# Side-chain choices in an antibody Fv against a TIGR02293 family antitoxin

The target is the antitoxin component of a toxin-antitoxin system, TIGR02293 family: MVALTGTGLVPKRRGKLVLKEQSSDILLGGRARFDDRISIYRLTEEGIPLTAIIKFVSSVPMLKDEQVLAKIIGLSERTLHRRLKTPDEPLNPEQSARAVRFAQVLAKAEDIFGSSEEAQEWMAKPAMGLDGHKPVDLLTNPIGFELVDEFLTRLEYGVYQ

The starting antibody Fv has these VH and VL sequences: VH: QVQLVQSGAEVKKPGASVKVSCKASGYTFTDYSINWMRQAPGQGLEWMGWIDAKKGITKYADKFQGRVTFTLDTSISTAYMELSRLRSDDTAVYYCARTKYENGQLDYWGQGTLVTVSS VL: DVVMTQSPLSLPVTLGQPASISCRSSQSLTVLKKVSFLHWYLQKPGQSPQLLIYKGSNRFSGVPDRFSGSGSGTDFTLKISRVEAEDVGVYYCMQGLHDPYTFGQGTKLEIK

A model of the two together, with the target as the first chain:
């Protein structure tokens, strides 16, 4: 377990995922739930304003690195700097979906590891169970997201008992 | 044109409950959330929480958790705030206000509802 | 909770003169050094609060350009370049970044 995560962190025991008030709920703004996929589709098609992502960043220290944030949402650093001047303008559907995917993985990791601090530590460090990749580096495309999501599912089952 | 109209003043005894309504007009009700604030006589403003008008998801300030409930009737574009187990220090003017995203940017406010709690 | 401290709490001003109100927060309200979740409201006598300035420096629709907001981090300022009689009331700063949202104590502006 420790060698697989690369952090010394171990999953907490979980029976059923429970929706809770998390920092990722700030991103959704009450307009969507992770367990309501049509609501997520509608939100991402409308586009999430950058201001909602920026507020979410305040509770996710790893995203205060603009290089990481830009990479996650699919902007260049230069474009991100420009967009910060008009933060109420929505992101396009793909950029919005990237933000939601990151928030989904973070929420799942928070549930598994028991805190946001531990979840972010795990996301930022190489994991042997992910071929030595940092989880955060895999979230830039859909296949990487699936790999990280499946890995978290396996961790969750491994502490099932 | 955007308007939030609240229900009238109420007088309650300690231990009772009060339910304040906030009827919206002039915009698409389900596109916004409703925040609730209160203001004790001669005092400043206090945020109580919000409800999203589309999904009914709520956030309550910890101070009010367990005593306050936000609800909706979207068919009449109305939000409700119910505060239970009233105490004398719950005497205040209660306000609803809207925002599109939860960032404290409360662009239009209701007129306020005075709730007086006295024995 | 994030404490919002306004100064002054009472502000008598001669009509036509400038006014300045300070708001300090116990935690930073600015994210990525660019976006501030600090808003200003005016509550005129007998009325509900109304939005003046959002996100530090943006005037809400219909707000006269004599109102301006500035600042970042923990220090913010609302300025009125020339006070008019209709500006009388209590001014509140408010942060919408940290749970719970919190308001300053208010600054009562009066014409002397």

Numbering is sequential along each chain, not by an antibody scheme. In the starting design, CDR-H1 and CDR-H2 meet a target loop containing Gly30, Arg31 and Arg33, while CDR-H3 reaches target Pro49 and Lys55. VL covers the target helix bearing Ile54 and Lys55 and extends toward His81, Leu84, Pro87 and Asp88.

All structures and outcomes here are computed predictions, untested at the bench. Each round compares one change with the reference, meaning the best design so far.

## Round 1: VH E102G

VH Glu102, in CDR-H3, makes a backbone hydrogen bond to target Lys55. Would glycine make the binder better?

Result: Probably, yes; predicted binding improves, and E102G enters the reference. Glycine keeps the hydrogen bond, which needs no side chain, while VL Leu32 loses contact with target Ile54. These contacts do not explain the gain, though glycine may let the loop bend more comfortably.

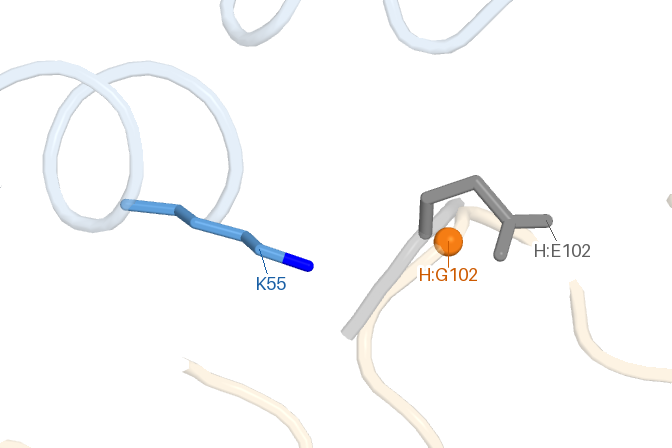
VH E102G beside target Lys55, with the old side chain in gray, the new residue in orange and the target in blue. Only one of the repeated predictions is pictured each time, with dashes for its possible hydrogen bonds; the text counts only contacts that most of the models share.

## Round 2: VH K55S

VH Lys55, in CDR-H2, lies against target Arg31, forms a salt bridge with Asp36 and hydrogen-bonds to Ser39. Does serine leave binding intact?

Result: Yes, and it is predicted to improve it, so K55S is carried forward. Serine trades those contacts for a hydrogen bond to the backbone of target Gly30, and VL Lys55 gains contact with target Pro87. A small, neutral side chain probably suits this arginine-bearing loop better than another positive charge.

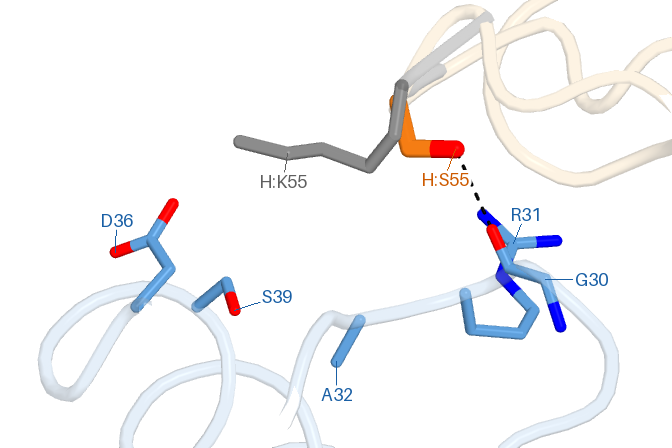
VH K55S with target Gly30, Arg31, Ala32, Asp36 and Ser39.

## Round 3: VL F37V

VL Phe37, in CDR-L1, rests on target Ile54 and Lys55. If the budget covers only variants that improve binding, does F37V qualify?

Result: It does not; predicted binding falls sharply, and phenylalanine stays. The variant cannot be placed reliably on the target, so its contacts are unknown. Valine is hydrophobic but probably too short to cover the helix as the ring does.

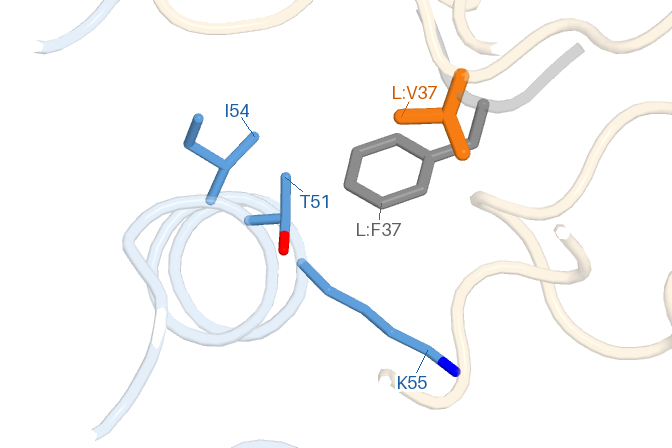
VL F37V with target Thr51, Ile54 and Lys55.

## Round 4: VL V35I

VL Val35, in CDR-L1, touches target Ile54. True or false: isoleucine here strengthens binding.

Result: False; modelled binding is essentially unchanged, and valine stays. Isoleucine reaches target Leu84 and Pro87 as well as Ile54. There seems to be room for the extra carbon but little reward for it.

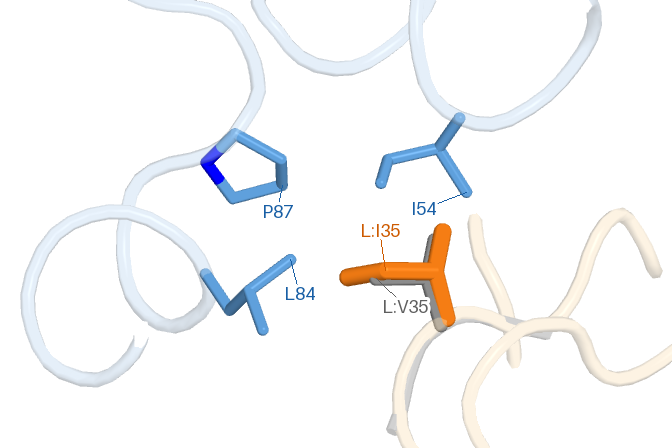
VL V35I with target Ile54, Leu84 and Pro87.

## Round 5: VH T30G

VH Thr30, in CDR-H1, hydrogen-bonds through its backbone to target Arg31. Is binding better after T30G, or not?

Result: Not better; the prediction is about level, and the reference stands. Glycine preserves the bond, although neighbouring VH Asp31 loses its own to the same arginine. The threonine side chain appears to contribute little.

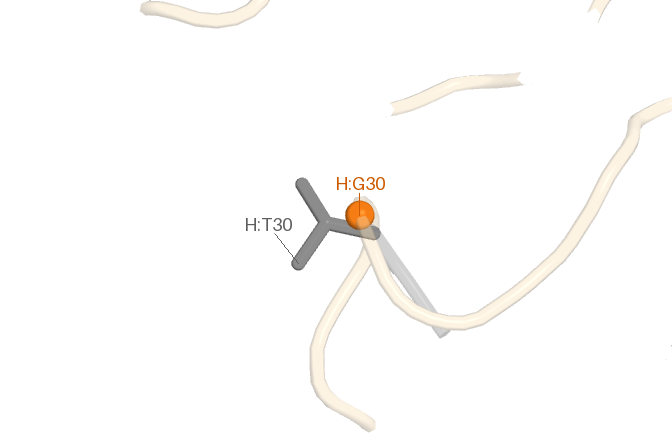
VH T30G, with no target residue near enough to be drawn.

## Round 6: VH Y101N

VH Tyr101, in CDR-H3, sits against target Pro49, Thr51 and Asp88. Would asparagine make the binder better?

Result: Probably not; predicted binding looks unchanged, and tyrosine stays. Asparagine keeps only the Pro49 contact, but VH Asn103 and VL Phe37 now meet target Thr51. They may compensate for the missing ring.

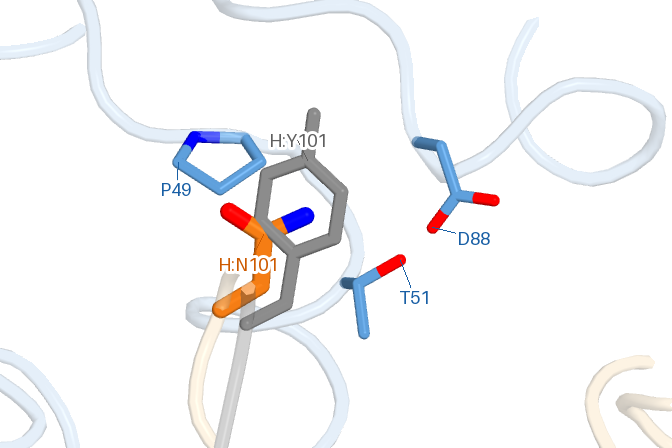
VH Y101N with target Pro49, Thr51 and Asp88.

## Round 7: VL K34Y

VL Lys34, in CDR-L1, hydrogen-bonds to target His81 and lies along both His81 and Leu84. Does tyrosine leave binding intact?

Result: Yes, computed binding is essentially untouched, and without a gain lysine stays. Tyrosine contacts only Leu84. VH Asp31 also loses its backbone bond to target Arg31, and VH Lys54 its salt bridge to target Glu46. The contacts do not explain why these losses cost so little.

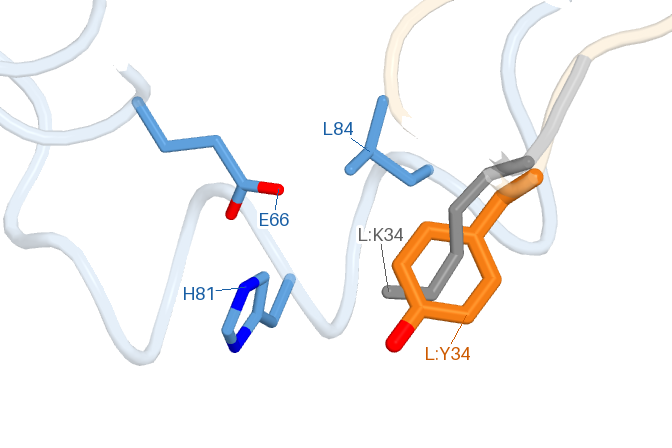
VL K34Y with target Glu66, His81 and Leu84.

## Round 8: VH Y101Q

VH Tyr101 still touches target Pro49, Thr51 and Asp88. If only improved binders are worth making, does Y101Q qualify?

Result: It does not; predicted binding is flat, and the reference holds. Glutamine only grazes Pro49. VL Phe37 and VL Lys55 pick up target Thr51, while VH Asp31 loses its bond to target Arg31. As with asparagine, the ring seems dispensable in this reference.

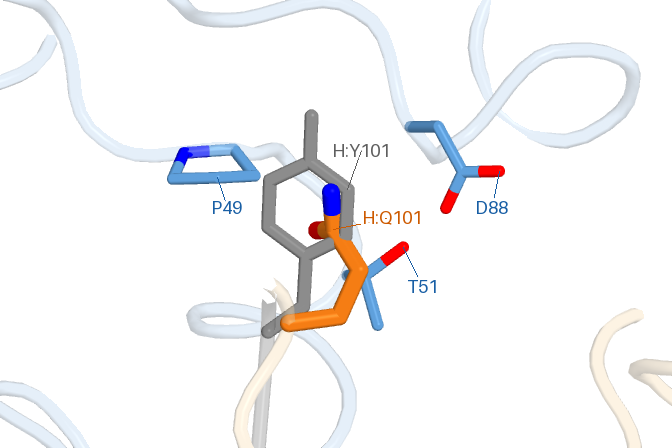
VH Y101Q with target Pro49, Thr51 and Asp88.

## Round 9: VL Y101Q

VL Tyr101, in CDR-L3, hydrogen-bonds to target Lys55. True or false: glutamine here strengthens binding.

Result: False; expected binding is about the same, and tyrosine is retained. Glutamine scarcely reaches the lysine. The lost bond may matter little because VL Gly96, Leu97 and Phe37 also hold that residue.

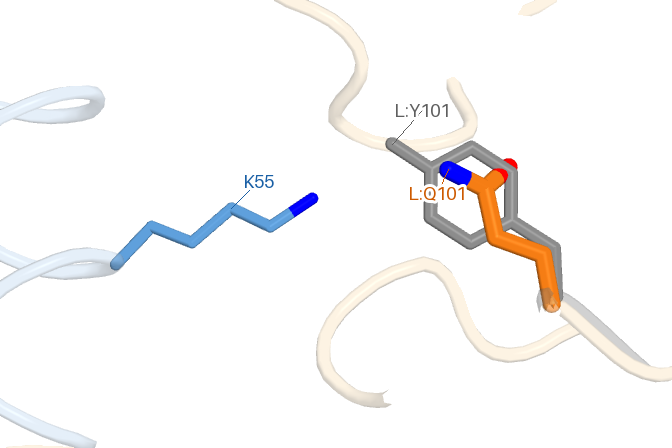
VL Y101Q beside target Lys55.

## Round 10: VL F37T

The ring of VL Phe37 covers target Ile54 and Lys55. Is binding better with threonine there, or not?

Result: Not better. It is predicted to be far worse, and the change is dropped. No dependable bound structure emerges. Polar threonine and nonpolar valine share a small, branched shape and fare alike, suggesting that losing the large ring is the problem.

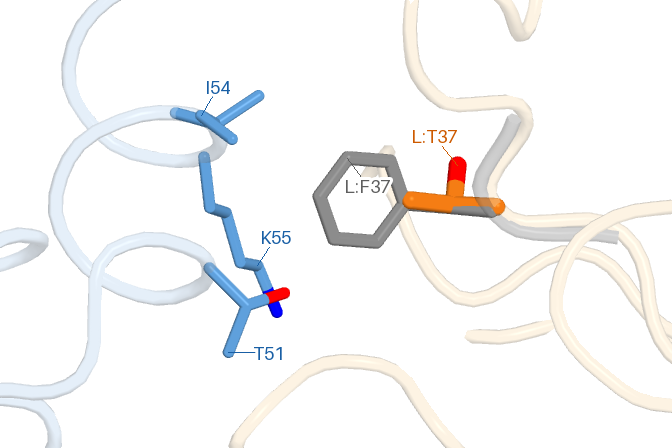
VL F37T, overlaid on the reference's pose, with target Thr51, Ile54 and Lys55.

## Round 11: VH I57F

VH Ile57, in CDR-H2, lies against target Gly30, Ala32 and Arg33. Would phenylalanine make the binder better?

Result: Probably not; modelled binding looks worse, and isoleucine stays. Phenylalanine touches only Gly30 despite its greater size. A flat, rigid ring probably follows this loop less closely than a branched aliphatic side chain.

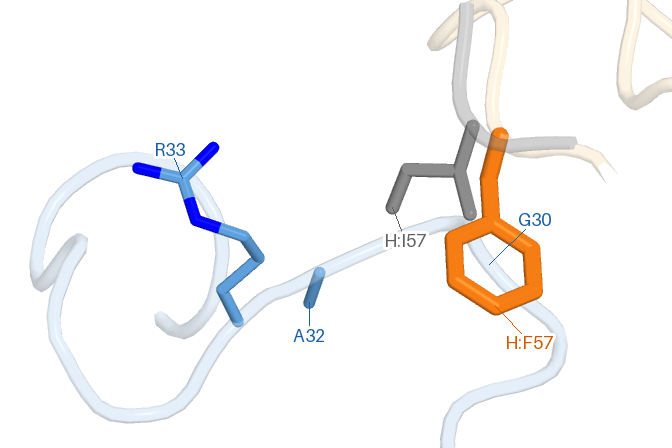
VH I57F with target Gly30, Ala32 and Arg33.

## Round 12: VH D31S

VH Asp31, in CDR-H1, makes a backbone hydrogen bond to target Arg31. Does serine leave binding intact?

Result: Yes, predicted binding hardly moves, and the reference keeps aspartate. Serine only brushes the arginine, and the positive charge of VH Lys54 no longer sits close to it. Reduced repulsion may offset the lost bond, or both may be minor.

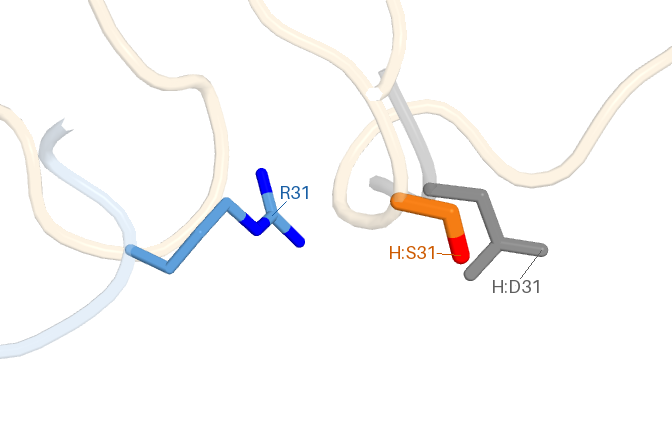
VH D31S beside target Arg31.

## Round 13: VL Y54N

VL Tyr54, a framework residue, makes only glancing contact with target Asp88. On a budget reserved for improvements, does Y54N qualify?

Result: It qualifies; predicted binding goes up, and Y54N joins the reference. Asparagine has no lasting target contact itself. However, VH Tyr101 now hydrogen-bonds to the backbone of target Leu27 and presses against Leu28. VH Lys54 gains packing against target Arg31, while VH Gly102 gives up its bond to target Lys55. The benefit is probably indirect: removing a bulky framework ring may let CDR-H3 settle more closely onto the target.

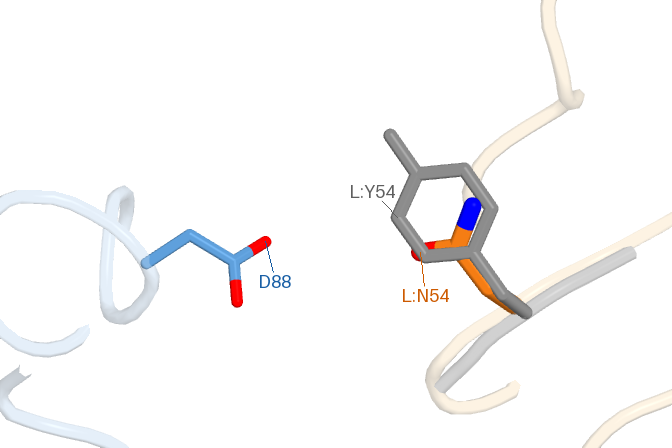
VL Y54N beside target Asp88.

## Round 14: VH Y101W

VH Tyr101 now bonds to the backbone of target Leu27 and nestles among target Leu28, Arg31, Leu43, Ile48, Pro49 and Ala52. True or false: tryptophan here strengthens binding.

Result: False; computed binding is essentially unchanged, and tyrosine stays. Tryptophan keeps these contacts and adds a hydrogen bond to the Leu28 backbone. VH Ile57 gains contact with target Ala32, while VH Asp31 loses its bond to target Arg31. This largely hydrophobic pocket seems to accept either aromatic residue.

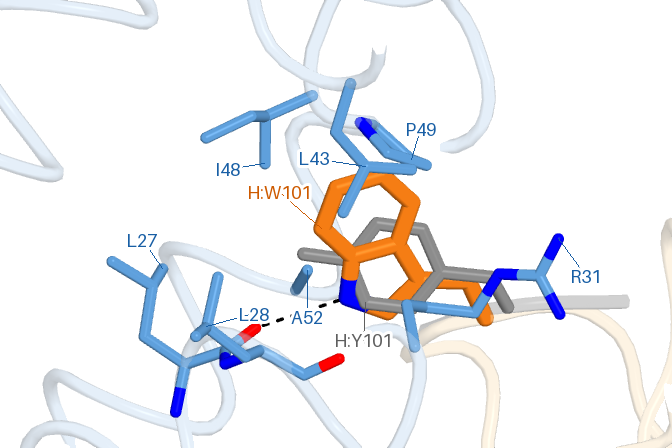
VH Y101W with target Leu27, Leu28, Arg31, Leu43, Ile48, Pro49 and Ala52.

## The final design

The best design combines VH E102G, VH K55S and VL Y54N and is predicted to bind far better than the start.

Its sequences are: VH: QVQLVQSGAEVKKPGASVKVSCKASGYTFTDYSINWMRQAPGQGLEWMGWIDAKSGITKYADKFQGRVTFTLDTSISTAYMELSRLRSDDTAVYYCARTKYGNGQLDYWGQGTLVTVSS VL: DVVMTQSPLSLPVTLGQPASISCRSSQSLTVLKKVSFLHWYLQKPGQSPQLLINKGSNRFSGVPDRFSGSGSGTDFTLKISRVEAEDVGVYYCMQGLHDPYTFGQGTKLEIK

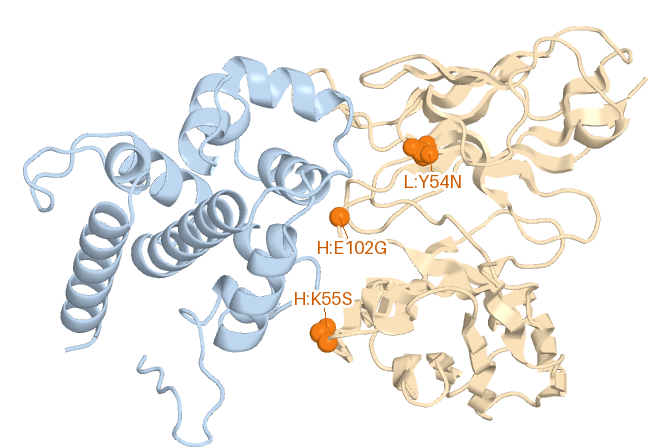
The whole final complex, with the target in pale blue, the binder in pale orange and side chains that differ from the start as orange spheres.

## What this target wants from a binder

At the target helix bearing Ile54 and Lys55, the predictions favor a large aromatic residue, VL Phe37. The aliphatic VL Val31, Val35 and Leu97 share this surface, and VL Gly96 adds a backbone hydrogen bond.

At the target loop from Gly30 to Arg33, they favor small, polar serine at VH 55 and branched isoleucine at VH 57. VH Trp50 also packs here and VH Asp52 pairs with target Arg31, though no round varies either.

For CDR-H3, they favor glycine at VH 102, apparently helped by asparagine at VL 54. In that setting, tyrosine or tryptophan at VH 101 fills a hydrophobic pocket and bonds to the target backbone. Smaller polar residues there are tolerated before VL Y54N but are not tried after it.

The predictions argue most strongly against small, branched residues at VL 37, and also against phenylalanine at VH 57 or a return to lysine at VH 55. The changes tried at VH 30 and 31 and at VL 34, 35 and 101 make little predicted difference, so a contact gained or lost is not enough to judge a design.